# Mutating a helical minibinder against a DUF86 protein

The starting design, an 83-residue minibinder, lay across a mostly helical face of a DUF86 domain-containing protein from Bacillota. Its helix 1 rested against target Glu23, Leu24, Leu27, Glu31 and Phe36. Helix 3 followed the target stretch from Val104 to Phe108, while helix 4 ran from Phe36 past Tyr44 to Glu51.

Target sequence: MVDKQKIQAKVHSLKVSLARLQELKKLEPEEFLTKFANFDSAKYNLIVAVEAMIDICNHIISRQNLEIPATSSDSIKILTKNGILPSEYQNTFIAMVKFRNKAVHLYFEIKDEEVYQILQENLGDFDLFIEAILHYIG

Starting binder: NKLRKEMKELYEEALEEVKEELKERGISSLDDLFDFIDKVMPKEEREYFKKEIKKAMEDEELKERYIFAAARIAFLYAHRLNQ

Here is the predicted structure of the unmutated complex.
């Protein structure tokens, strides 16, 4: 049905990006906000991490022959509707996908303070997603 | 401190990876980069990145940053297409 090994590989890739984001989270605000290398790396790795989430969602949708999503946010809704993602976190996961869309369309205009706030407050949301996926593939 | 050094080294490694991939793909000019962006990025994103790079042309540091970021995103899309 789903390819468990492919999902595990995508989860590993997500964890690599998340580990880089956790290191960037440790930086003091002045060091993060004044160095292009730091806030650009954070933007890039956030994009990569959410891309891995979307790839996992779309793999499951395809292999389970679920509804065809019109958007990546639809992919989250479809997996929630089918009990694969917990409904209490649906809006959280949709917000992550919407941030990724904003980040690729406005890459140079996203403020480094917004990125820093995401690092401080929202990296645990990736862990919630990973836990749900690992539970699903058992 | 040690964390600052680690983050600087990661960025420098990313720069070298981008330079190597640009060379491997035969991307040696801005026109080459824009052609590549047109092949791999969705329409709205490719127009955005090309526009921003053009705006940065008179500031060498900003131009380099924008080319680096655009190339990384383009390679992300290219690797996904080969998946």
């Amino acid at each position: 049905m789903v390819d468990k090994q492919k999902i595990q590989a995508k989860v590993h890739s997500l964890k690599v990006s998340l580990a880089r984001l956790q290191e960037l989270k440790k930086l003091e605000p002045e060091e993060f906000l004044t160095k292009f290398a730091n806030f650009d790396s954070a933007k890039y790795n956030l994009i990569v991490a959410v891309e891995a989430m979307i790839d996992i969602c779309n793999h499951i949708i395809s292999r389970q022959n679920l509804e065809i999503p019109a958007t990546s946010s639809d992919s989250i809704k479809i997996l929630t509707k089918n009990g694969i993602l917990p409904s209490e976190y649906q809006n959280t996961f949709i917000a992550m996908v919407k941030f990724r869309n904003k980040a690729v369309h406005l890459y140079f205009e996203i403020k480094d303070e917004e990125v820093y706030q995401i690092l401080q407050e929202n990296l645990g949301d990736f862990d919630l997603f990973i836990e749900a996926i690992l539970h699903y593939i058992g | 401190n040690k964390l600052r050094k680690e983050m600087k080294e990661l960025y420098e490694e990313a720069l070298e990876e981008v330079k190597e991939e640009l060379k491997e793909r035969g991307i040696s000019s801005l026109d080459d980069l824009f052609d590549f962006i047109d092949k791999v990025m969705p329409k709205e994103e490719r127009e955005y990145f090309k526009k921003e790079i053009k705006k940065a042309m008179e500031d060498e540091e900003l131009k380099e940053r924008y080319i680096f970021a655009a190339a990384r995103i383009a390679f992300l899309y290219a690797h996904r297409l080969n998946q």

All structures and binding effects here came from computation, not experiment. Each candidate was built on the current lead and compared with it.

## Glu44→Gln and Ile73→Val

Binder Glu44 grazed target His105, and Ile73 sat against target Tyr44, Ile47 and Tyr107. With both mutated, predicted affinity fell. Gln44 hydrogen-bonded to His105, but the shorter Val73 reached only Tyr107, and binder Tyr11 left target Phe36. Lost packing may have mattered, though neither mutation was tested alone.

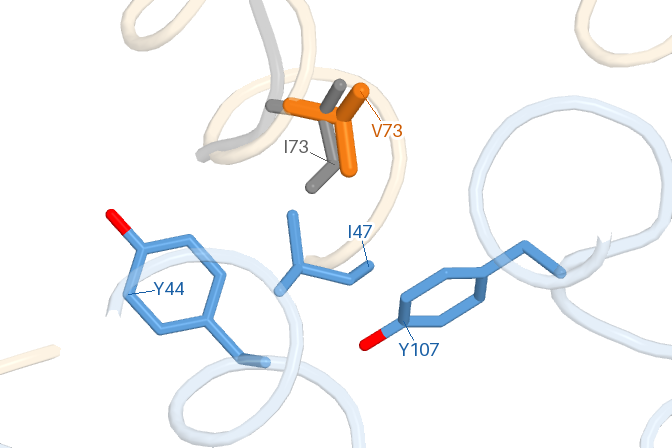
Ile73→Val beside Tyr44, Ile47 and Tyr107, with the old side chain gray, the new one orange and target residues blue. Dashes in these pictures mark polar contacts in a single prediction; the text counts only contacts that most of the models share.

## Glu45→Gln and Arg65→Lys

Binder Glu45 formed a salt bridge with target Arg100 and touched Val104 and His105; Arg65 leaned on target Phe36. The modelled interaction got stronger, making this candidate the current lead. Gln45 traded the salt bridge for a hydrogen bond to His105, and Lys65 stayed on Phe36. The bridge was apparently dispensable, but the gain could have come from either mutation.

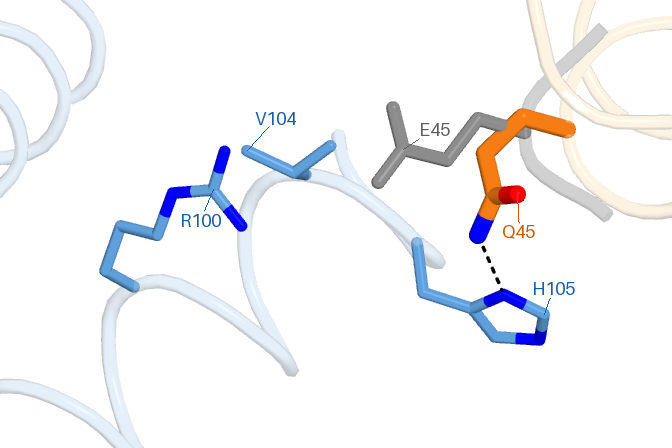
Glu45→Gln with target Arg100, Val104 and His105.

## Arg72→Leu and Arg80→Tyr

Binder Arg72 paired with target Asp40 and lay against Tyr44, whereas Arg80 only brushed target Glu51. This candidate scored far below the current lead. It could not be placed reliably on the target. Removing two positive charges near acidic residues was a plausible cause.

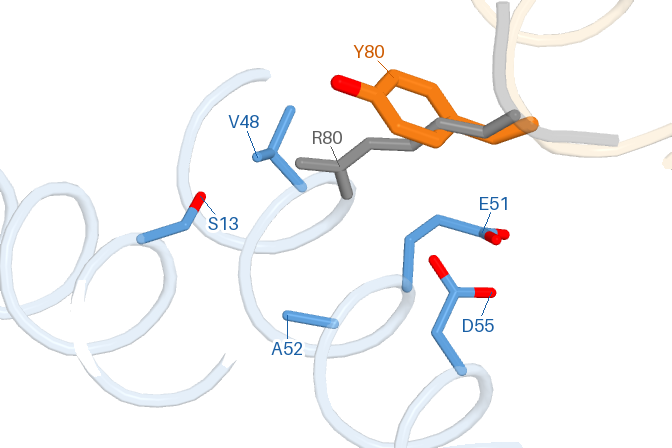
Arg80→Tyr near target Val48, Glu51 and Asp55.

## Arg72→His

Here only binder Arg72, the partner of target Asp40 and Tyr44, was changed. Predicted affinity dropped sharply, and again no dependable pose emerged. Histidine is shorter and mostly neutral, so it probably could not both span the aromatic ring and approach the carboxylate.

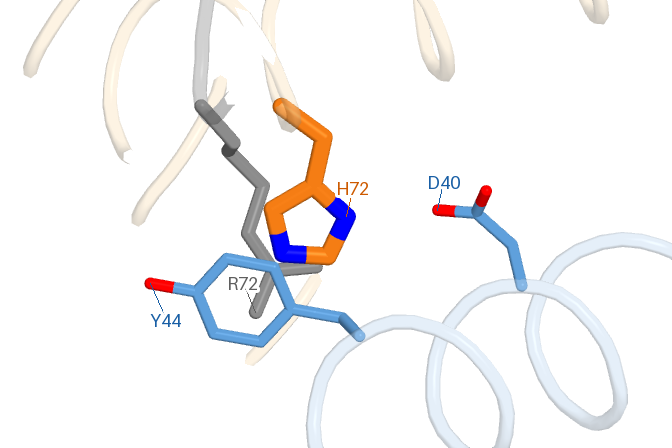
Arg72→His with target Asp40 and Tyr44.

## Phe49→Tyr

Binder Phe49 nestled against target Tyr107 and Phe108. Adding a hydroxyl was computed to be favorable, and the mutation was carried forward. Tyr49 kept both aromatic contacts and hydrogen-bonded to the backbone of target Val104. That bond likely explained the gain, even though binder Tyr48 lost its own to the Tyr107 backbone.

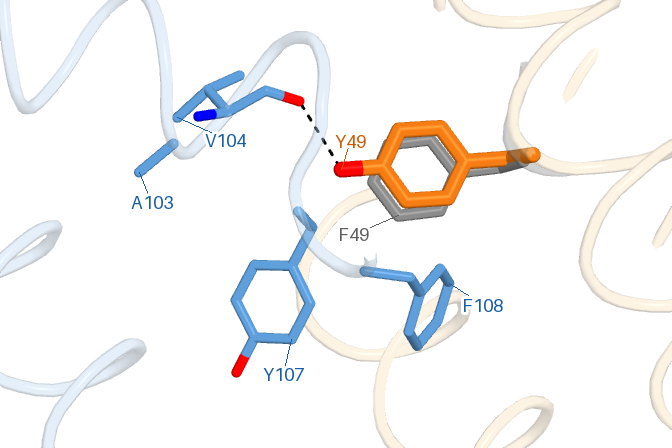
Phe49→Tyr among target Ala103, Val104, Tyr107 and Phe108.

## Tyr48→Phe

Binder Tyr48 touched target His105, Leu106, Phe108 and Glu109, hydrogen-bonding to the backbone of the last two. Without its hydroxyl, the modelled interaction got weaker. Phe48 kept most of the packing but lost the hydrogen bonds and the His105 contact, suggesting that the hydroxyl anchored the ring.

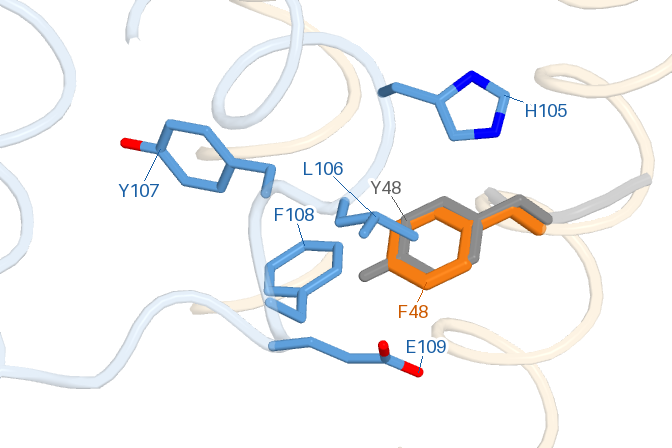
Tyr48→Phe along target His105 to Glu109.

## Tyr48→Phe and Arg72→Gln

The same mutation of the backbone-bonded binder Tyr48 was paired with one at Arg72, which in the current lead touched only target Tyr44. The combination was computed to be strongly unfavorable. Phe48 again made no backbone bonds, while Gln72 still met Tyr44. Since the drop exceeded that for Phe48 alone, arginine's charge or reach probably mattered even without a steady salt bridge.

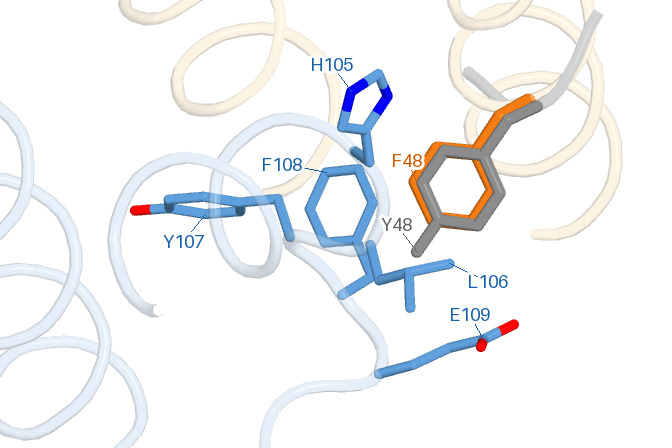
Tyr48→Phe with target His105, Leu106, Tyr107, Phe108 and Glu109.

## Lys65→Gln and Ile73→Val

Binder Lys65 rested on target Phe36, and Ile73 by now contacted only target Tyr107. Predicted affinity rose, and this candidate became the current lead. Both new residues kept those partners. Elsewhere, binder Tyr49 added a bond to the Tyr107 backbone, Arg72 regained target Asp40, and Glu52 was no longer close to the like-charged target Glu109. The helices may have settled more snugly. Val73 had also appeared in a lower-scoring pair, so its effect depended on context or was outweighed by its companion.

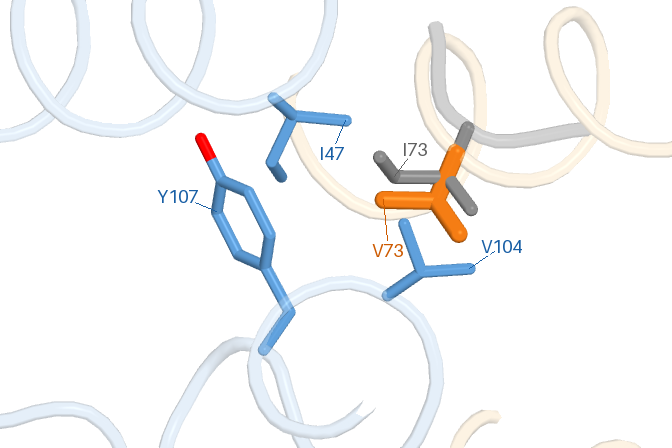
Ile73→Val near target Ile47, Val104 and Tyr107.

## Tyr48→Leu

Binder Tyr48, still bonded to the backbone of target Phe108 and Glu109, was made aliphatic. The modelled interaction got much weaker. Leu48 touched only His105, and both the Tyr49 bond to target Tyr107 and the Arg72 bridge to target Asp40 disappeared. Leucine cost more than phenylalanine had, implying that the ring mattered as well as the hydroxyl.

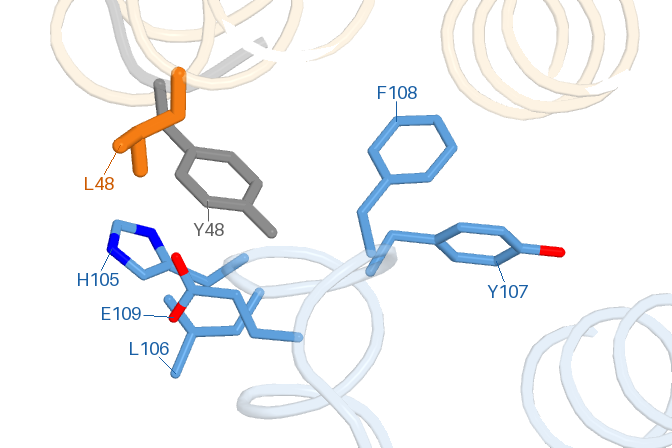
Tyr48→Leu beside target His105 to Glu109.

## Tyr11→Thr and Tyr48→Pro

Binder Tyr11 covered target Phe36 and Ala37, while Tyr48 lay along the His105 to Glu109 stretch. Predicted affinity fell steeply, leaving no trustworthy pose. Two aromatic contacts were removed at once, and proline may also have distorted helix 3.

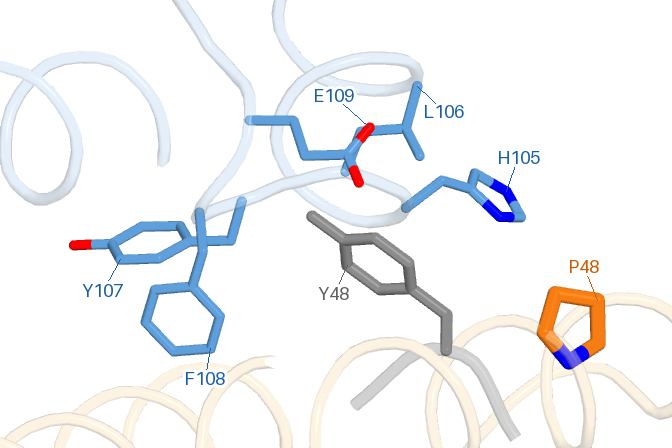
Tyr48→Pro facing target His105 to Glu109.

## Gln45→Val and Gln65→Arg

Binder Gln45 touched target His105, and Gln65 touched target Phe36. The candidate scored below the current lead. Val45 and Arg65 kept the same partners, and although binder Met7 slipped off target Leu27, the contacts offered no clear explanation.

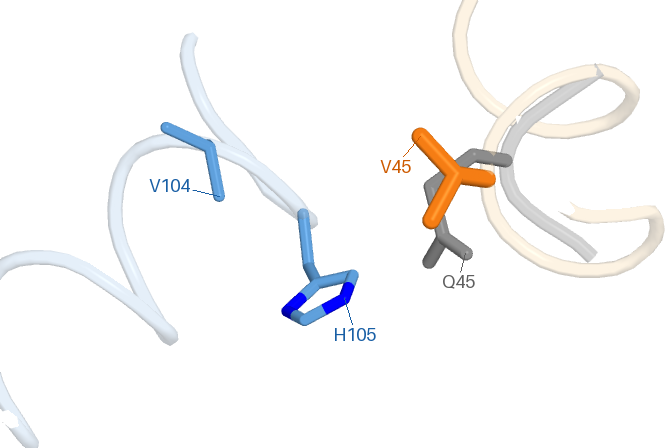
Gln45→Val with target Val104 and His105.

## Gln45→Tyr and Ala69→Leu

Binder Gln45 lay beside target His105, and Ala69 tucked against target Tyr107 and Phe108. Enlarging both was computed to be highly unfavorable. The binder's position became uncertain, perhaps because leucine crowded a space suited to a methyl group, though Tyr45 could have contributed.

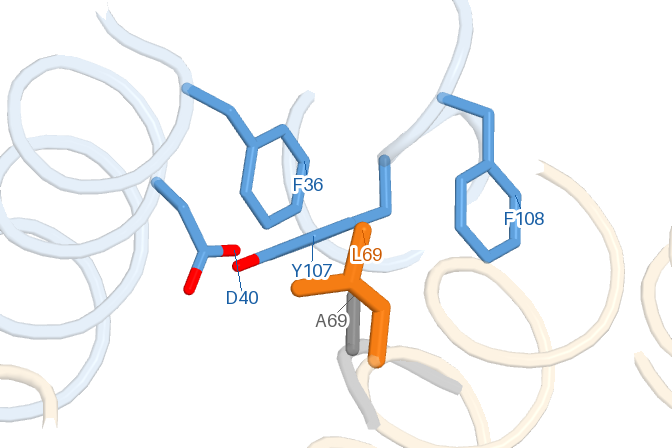
Ala69→Leu among target Phe36, Asp40, Tyr107 and Phe108.

## Gln83→Ser

The binder's last residue, Gln83, skimmed target Asp55. Predicted affinity was essentially unchanged, so the current lead stood. Ser83 made no lasting contact, as might be expected of a peripheral terminus.

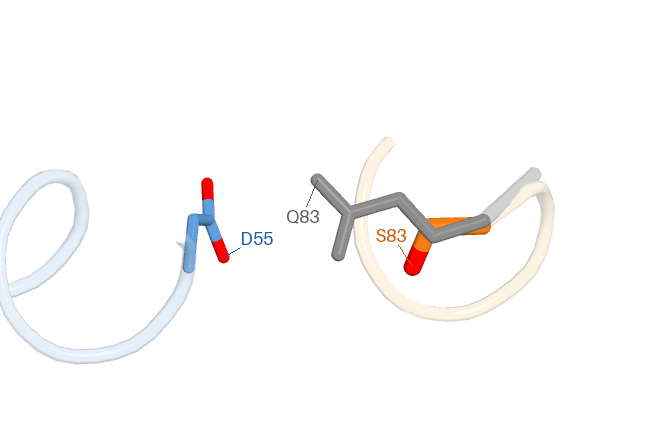
Gln83→Ser near target Asp55.

## Tyr77→Trp

Binder Tyr77 leaned on target Val104. The tryptophan candidate scored about level with the current lead and was not kept. Trp77 added a bond to the Val104 backbone and a contact with His105, but binder Arg80 lost its salt bridge to target Glu51. These effects may have cancelled.

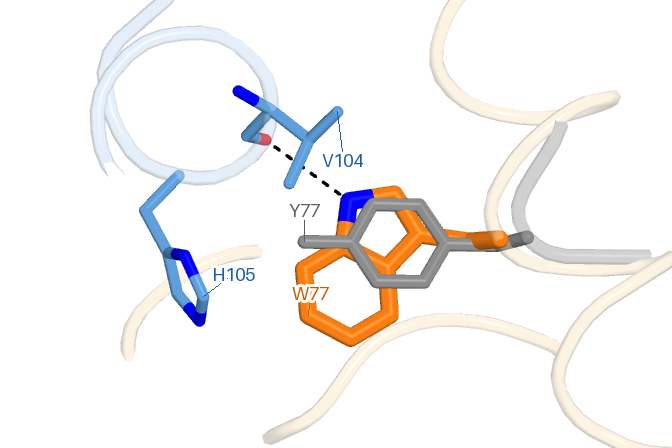
Tyr77→Trp with target Val104 and His105.

## Tyr11→Val and Ala69→Trp

Binder Tyr11 lay over target Phe36 and Ala37, and Ala69 faced target Tyr107 and Phe108. The modelled interaction got far weaker, with no credible placement. Both positions had now figured twice in large losses, always alongside another mutation. Crowding at 69 and lost coverage at 11 were each plausible.

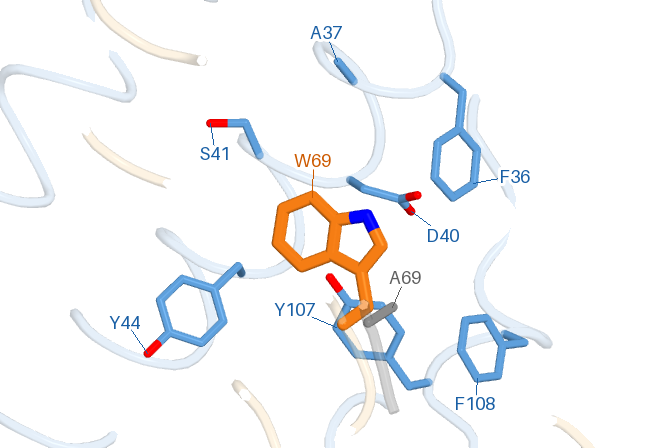
Ala69→Trp amid target Phe36, Asp40, Tyr44, Tyr107 and Phe108.

## Gln65→Glu and Arg72→Met

Binder Gln65 sat on target Phe36, while Arg72 bridged to target Asp40 and touched Tyr44. Predicted affinity fell a long way. Glu65 stayed on Phe36, and Met72 spread across Tyr44, Ile47 and Tyr107, but the Asp40 bridge was gone. Helix 1 gained salt bridges to target Arg20 while losing contact with Glu31 and Phe36. Extra hydrophobic contact apparently could not offset the shift toward negative charge near Asp40.

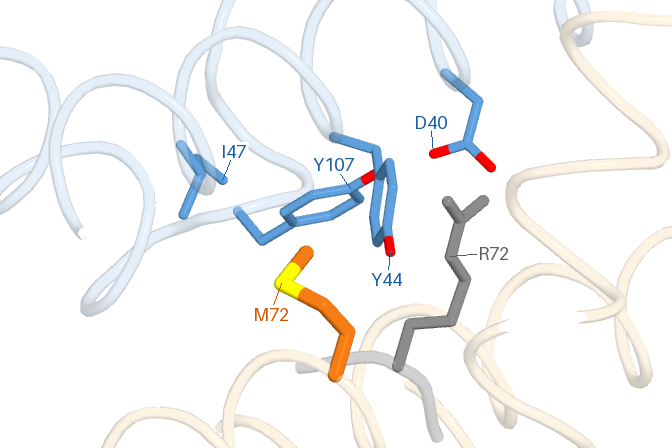
Arg72→Met with target Asp40, Tyr44, Ile47 and Tyr107.

## What the target wants from a binder

The best design was the Lys65→Gln and Ile73→Val candidate. Relative to the start it carried Glu45→Gln, Phe49→Tyr, Arg65→Gln and Ile73→Val. It scored far above the starting design, with a confidently modelled interface.

Final binder: NKLRKEMKELYEEALEEVKEELKERGISSLDDLFDFIDKVMPKEQREYYKKEIKKAMEDEELKEQYIFAAARVAFLYAHRLNQ

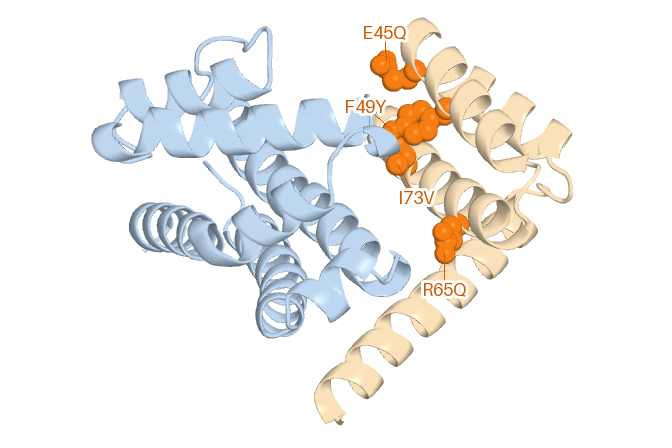
The final complex, with the target pale blue, the binder pale orange and side chains that differ from the start as orange spheres.

The predictions favored tyrosines at binder positions 48 and 49, combining ring packing with hydrogen bonds to the target backbone between Val104 and Glu109. They also favored a long, positive arginine at 72, across target Tyr44 and toward Asp40; every candidate that replaced it scored far lower.

On evidence from paired mutations only, they favored a small Ala69 against target Tyr107 and Phe108, an aromatic Tyr11 over Phe36 and Ala37, and neutral glutamines at binder 45 and 65, with valine sufficient at 73. Binder positions 77 and 83 tolerated the substitutions tried. Binder Leu3, Arg4 and Met7 held the helix 1 contacts around target Leu27 and Glu31 but were never varied.

The changes the predictions argued against were removing the hydroxyl or ring at 48, neutralizing 72 and, more tentatively, enlarging 69 or shrinking 11.